# Editing a minibinder against a periplasmic heavy metal sensor

A phenylalanine near the end of the target chain was the most distinctive residue of this site, with tyrosine, valine, phenylalanine and isoleucine side chains from two binder helices gathered around it. The target was a periplasmic heavy metal sensor from Prevotellaceae, and the binder an 83-residue helical minibinder. Every structure and binding outcome here came from computation, with nothing measured in the lab.

Target: MITKILCLLATLCCLTLNTPEAHAASCQIMQPQPPDAPSNRPPRKFNPEQFRRDLAEHITKAAGFTPAEARTFFPLFFEMREKQRNLEHQKGRALRQAAEHNMNEYDCQRVLAEVAELQKKSLRIEQQYCTRLRKIVGACKLVKAINAERAFGRKAFKKMTK

Starting binder: SEEEEEEEILEEALGLLNEWYDIIENAEDEEEAAAAKAEIYDKFKAIAKKASDDVKERVKQVLKFIDYWLPDKDVGKLFEALQ

The binder's third helix lay against target F46, F51, A156, F157 and M160, while its first helix reached target R154, F157, K158 and T161. Target R44, R52 and R85 added to a positively charged rim. Each design below was made from, and compared with, the working design, meaning the best one so far. Edited positions always belong to the binder.

Design 1. K64V changed a lysine that grazed target F46, and D72R an aspartate resting against target E88. The predicted effect was negative. V64 settled against F46, but R72 found no lasting partner, the binder shifted, and its N18 lost hydrogen bonds to target K158 and T161. Those losses may have outweighed the new hydrophobic contact.

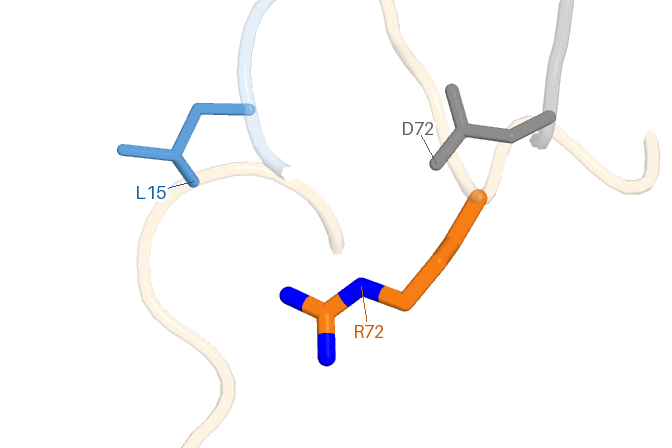
D72R near target L15, with the old binder overlaid on the new pose, the old side chain gray, the new one orange and the target blue. Dashes in these pictures mark polar contacts in a single prediction; a bond that most other predictions lack is treated as absent in the text.

Design 2. E6V altered a residue with no regular target partner, while Y21I replaced a ring lying against target R154 and F157. This was expected to be a much weaker binder. Neither new residue held a contact, the pose moved, and binder N18 again lost its bonds. Isoleucine probably lacked the ring's reach.

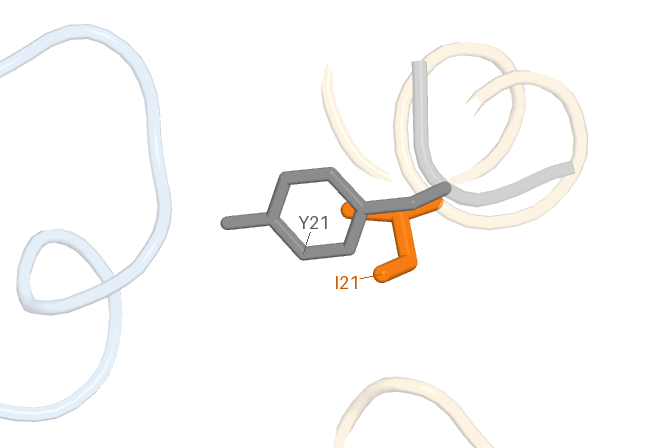
Y21I, with no target residue close enough to draw.

Design 3. L14I and K64F changed a leucine touching target T161 and the lysine beside target F46. The pair was predicted to destabilize the complex severely. The binder could not be placed reliably, so there were no contacts to explain why.

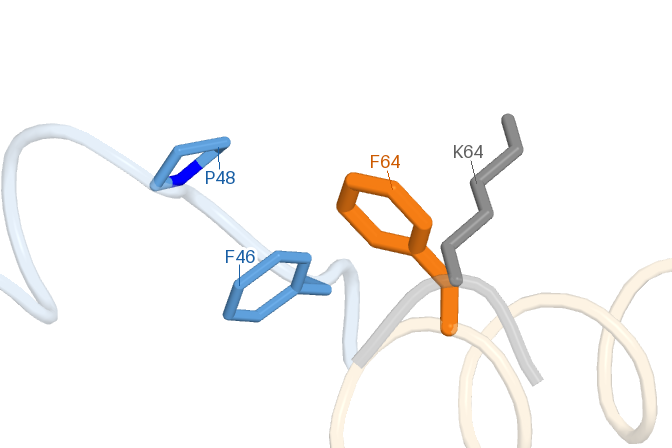
K64F overlaid on the earlier pose, with target F46 and P48.

Design 4. E3Q edited a glutamate that brushed target S39, and L14A shortened the leucine against target T161. Predicted binding fell sharply, with no trustworthy pose. Both L14 replacements had now fared badly, hinting that leucine's shape mattered, though neither was tested alone.

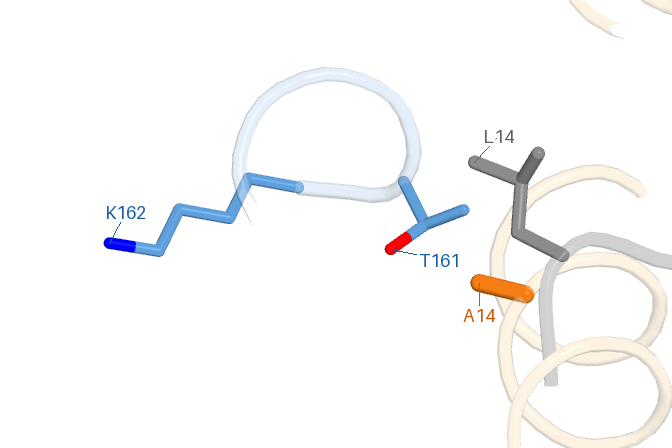
L14A overlaid on the earlier pose, with target T161 and K162.

Design 5. E30P changed a second-helix residue outside the interface. R58Q replaced an arginine that lay against target P43 and R44 and hydrogen-bonded to the backbone of target M160. The predicted effect was positive, and this became the working design. P30 made no lasting contact, while Q58 touched and hydrogen-bonded to R44. The pose shifted, loosening binder E25 from target R154. Relieving repulsion between two arginines was a plausible reason, although the proline may have contributed.

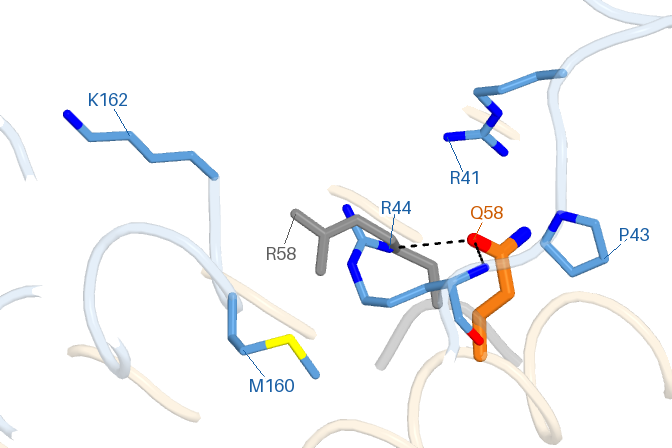
R58Q with target R41, P43, R44, M160 and K162.

Design 6. Y21F removed the hydroxyl from a ring on target F157, and P71I replaced a loop proline against target R85 and E88. Together they were predicted to diminish binding. F21 touched target R154 and F157, and I71 added target Q84 to the proline's partners, but binder D67 lost its backbone hydrogen bond to target H89. The rigid proline may have helped position that stretch of backbone.

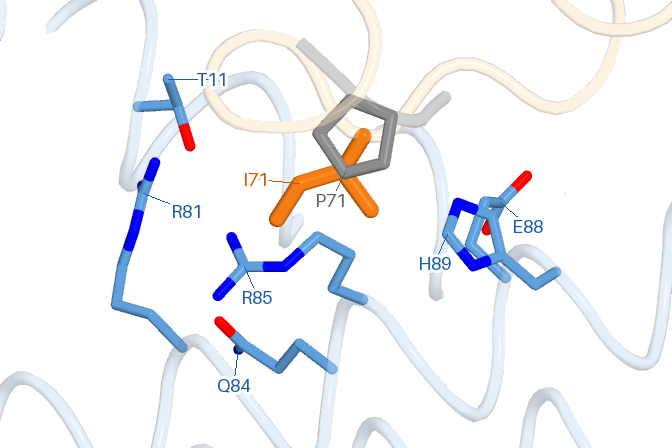
P71I with target residues including Q84, R85, E88 and H89.

Design 7. N18Q lengthened the amide bonded to target K158 and T161, while F65L replaced the ring nestled among target F46, F51, A156, F157 and M160. The result was expected to be a far weaker binder. No dependable pose emerged, so an underfilled pocket and a misplaced amide were only possibilities.

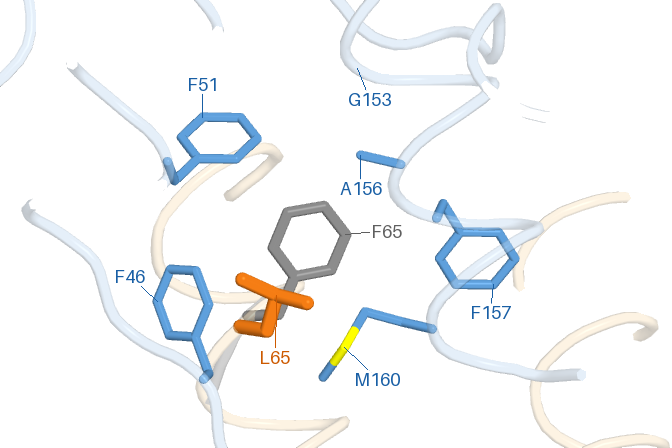
F65L overlaid on the earlier pose, with target residues including F46, F51, F157 and M160.

Design 8. D22Y replaced an aspartate salt-bridged to target K158. Y68F trimmed a tyrosine that contacted target F46, P48, F51 and R85 and hydrogen-bonded to target R52. The predicted effect was strongly negative, and the binder's placement was uncertain. Each edit removed a polar group suited to the basic rim, so either could have been responsible.

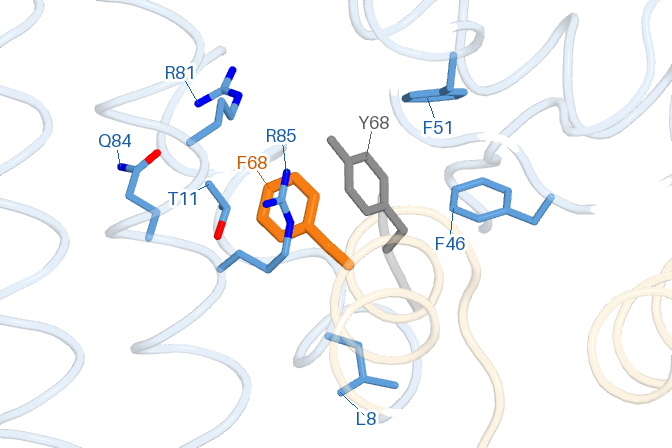
Y68F with target residues including F46, F51 and R85.

Design 9. Y68R put a positive charge in place of that same tyrosine, and D72T changed the aspartate on target E88. These edits were predicted to destabilize the complex greatly. T72 still touched E88, but R68 kept only target P48. In the shifted pose, binder D67 and W69 gained contacts, while binder Q58 lost its bond to target R44 and binder Q61 left target R44 and K45. Arginine likely made a poor substitute for a ring between aromatic and basic neighbors.

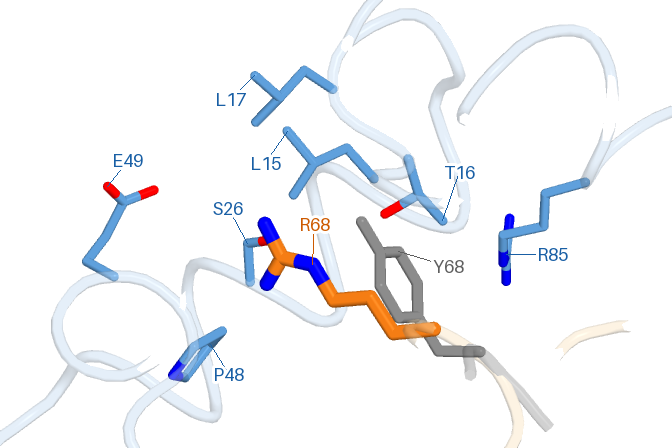
Y68R with target residues including P48, E49 and R85.

Design 10. E3R changed a glutamate now without a target partner, and Y68K again replaced the tyrosine beside target F51 and R52. A much weaker binder was predicted. R3 stayed unengaged. K68 touched target F46 and formed a salt bridge with target E82, but sat close to target R52 and R85 as the pose moved. The bridge apparently could not repay the repulsion and lost ring packing.

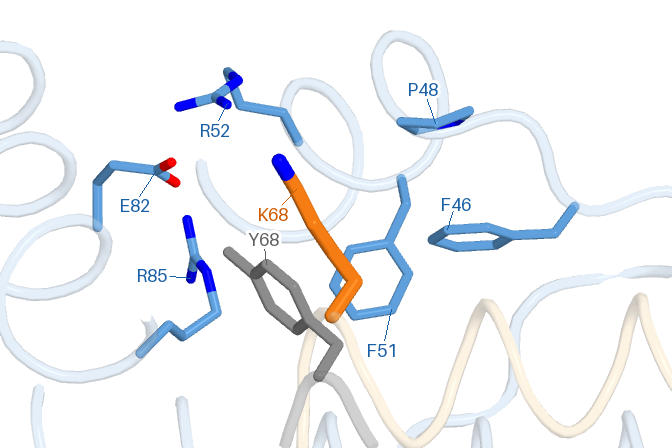
Y68K with target F46, P48, F51, R52, E82 and R85.

Design 11. E25Q and D67N turned two acids into amides, the first just reaching target R154 and the second hydrogen-bonded to target H89. The pair was predicted to diminish binding drastically, and gave no reliable pose. Losing negative charge near a basic surface was one possible cause.

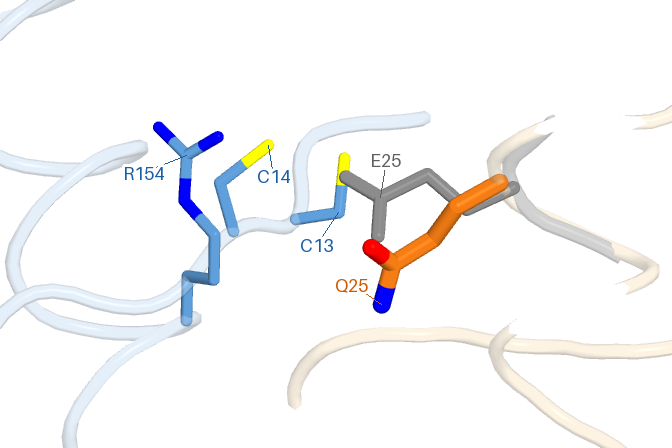
E25Q overlaid on the earlier pose, with target C13, C14 and R154.

Design 12. Y21F, at the ring on target F157, came with D67E, which lengthened the acid bonded to target H89. Predicted binding was essentially unchanged, and the working design was kept. F21 touched target R154 and F157, and E67 lay against H89 without the hydrogen bonds. The binder shifted, and its N18 lost the bond to target K158. Keeping a ring and a negative charge seemed sufficient here, which cast suspicion on P71I in design 6, unless the present edits offset each other.

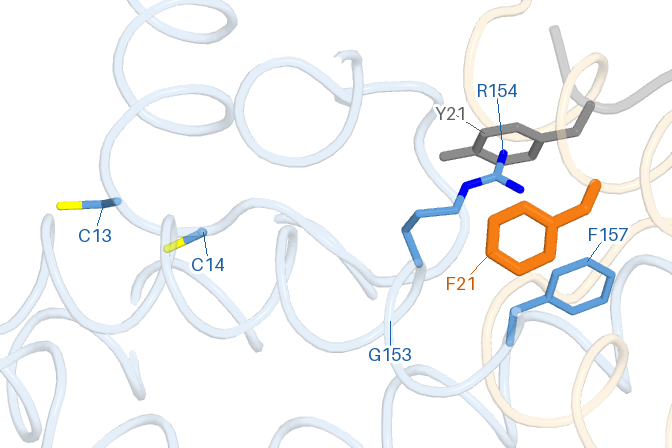
Y21F with target residues including G153, R154 and F157.

Design 13. L10I and E25V changed residues in only glancing contact with target R44 and R154, respectively. The predicted effect was heavily negative, with no credible pose to explain it. Both new side chains branch next to the backbone, which may have strained the first helix.

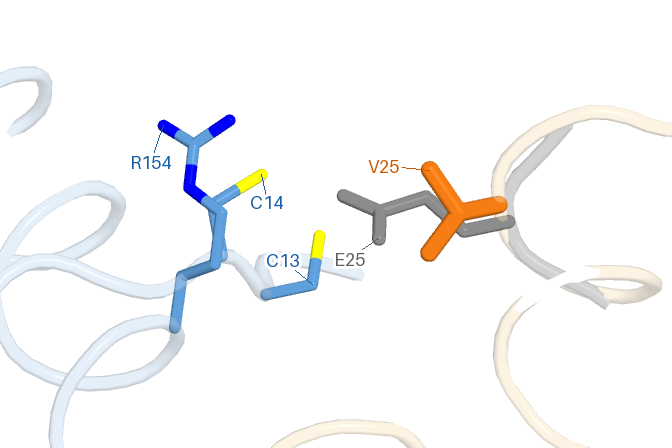
E25V overlaid on the earlier pose, with target C13, C14 and R154.

Design 14. D67S removed the acid at target H89, and P71N the proline against target R85 and E88. This design was expected to bind far more weakly, and its position was unresolved. That fitted a preference for an acid at 67 and proline at 71 without separating the two.

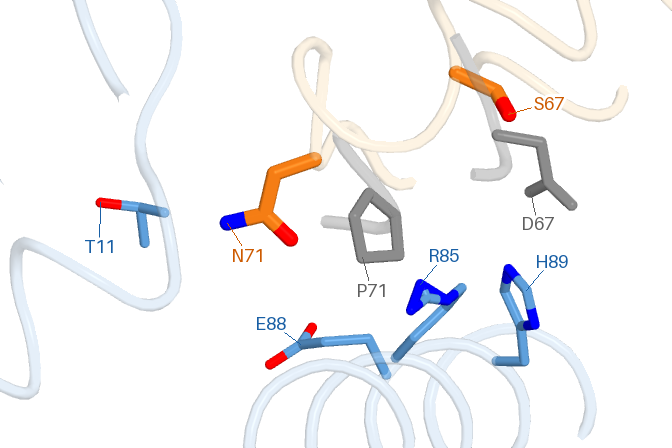
P71N and D67S overlaid on the earlier pose, with target T11, R85, E88 and H89.

Design 15. F65Y added a hydroxyl to the ring among target F46, F51 and F157, while G76P replaced a glycine skimming target R96. Severe destabilization of the complex was predicted, and no contacts could be trusted. A buried hydroxyl and a proline in the fourth helix were both plausible liabilities.

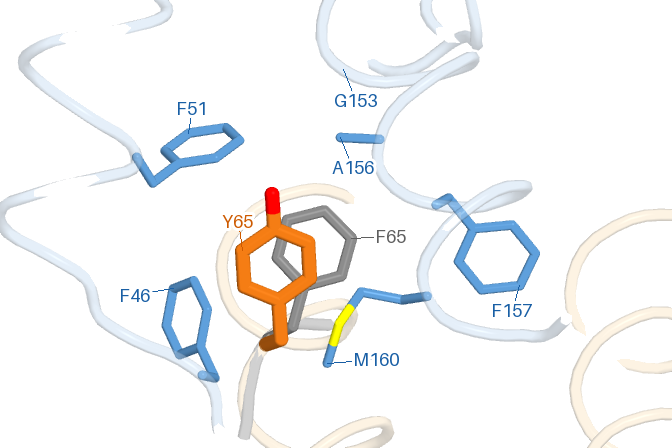
F65Y overlaid on the earlier pose, with target residues including F46, F51, A156 and F157.

Design 16. Q61H changed a glutamine that touched target R44 and K45 and bonded to the backbone of target F46. Y68H put a smaller ring in place of the tyrosine bonded to target R52. The predicted effect was negative. H61 preserved the glutamine's contacts, whereas H68 held target F46 and R85, adding a hydrogen bond to the latter, but lost target P48, F51 and R52. That pointed to position 68 as the likelier cause.

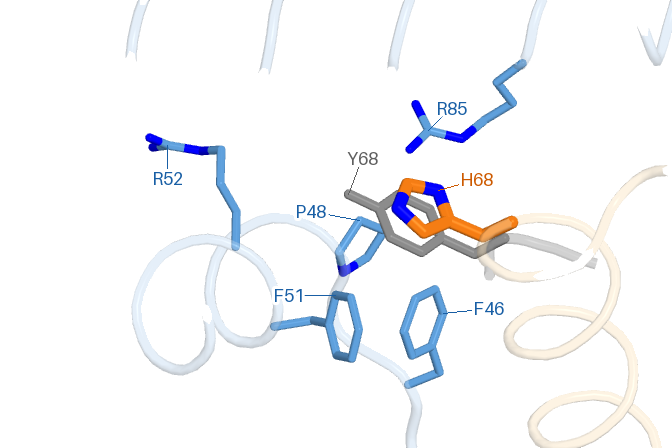
Y68H with target F46, P48, F51, R52 and R85.

Design 17. E3M replaced the unpartnered glutamate, and F65W enlarged the ring in the target's hydrophobic pocket. They were predicted to diminish binding steeply. M3 only grazed target D36 and A37. W65 kept the phenylalanine's partners, but the binder moved and its W69 picked up target L55. The contacts alone did not explain the drop, though the larger ring may have crowded the pocket.

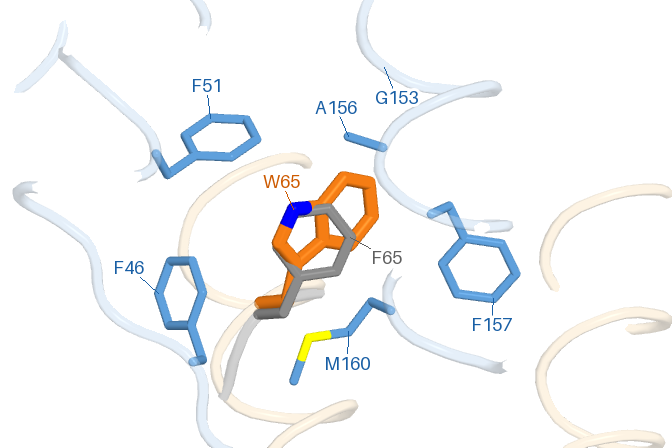
F65W with target F46, F51, G153, A156, F157 and M160.

Design 18. I66L reshaped a side chain on target F157, and K77D reversed a charge with no regular target partner. The pair was predicted to stabilize the complex and was carried forward. L66 still touched F157, D77 remained unengaged, and binder L14 gained contact with target R44. So little changed that the cause was unclear. Leucine may have suited the helix better, or the added negative charge may have complemented the basic target.

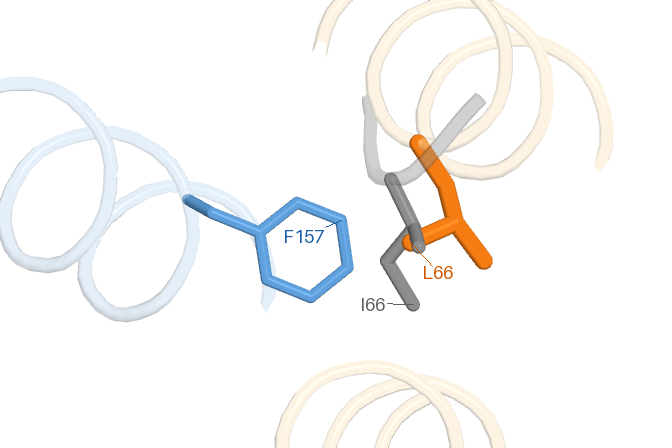
I66L with target F157.

Design 18 was the best overall. It carried E30P, R58Q, I66L and K77D, had a confidently modelled interface, and was expected to be a much stronger binder than the starting design.

Final binder: SEEEEEEEILEEALGLLNEWYDIIENAEDPEEAAAAKAEIYDKFKAIAKKASDDVKEQVKQVLKFLDYWLPDKDVGDLFEALQ

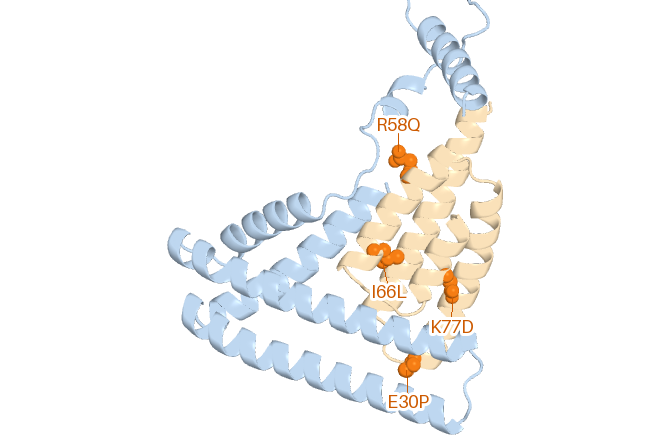
The final complex, with the target pale blue, the binder pale orange and side chains that differ from the start as orange spheres.

Because edits came in pairs, each preference at a single position remained an inference. The predictions favored a hydrophobic core on the binder's third helix: phenylalanine at 65 in the pocket of target F46, F51, A156, F157 and M160, and tyrosine at 68, combining ring packing with a hydrogen bond to target R52. Aliphatic residues at 62 and 66 covered target F157, tryptophan at 69 met target F51, and glutamine at 61 bonded to the backbone of target F46.

Around that core, they favored an acid at binder position 67 beside target H89 and proline at 71. On the first helix they favored leucine at 14, asparagine at 18 for target K158 and T161, an aromatic ring at 21, and acids at 22 and 25 facing target K158 and R154. Neutral glutamine was preferred to arginine at 58, although it held no lasting contact in the final model. The changes to avoid, by these predictions, were positive charge at 68, resizing or adding polarity to the ring at 65, removing acids along the basic rim, and placing valine or isoleucine at the first-helix positions tried.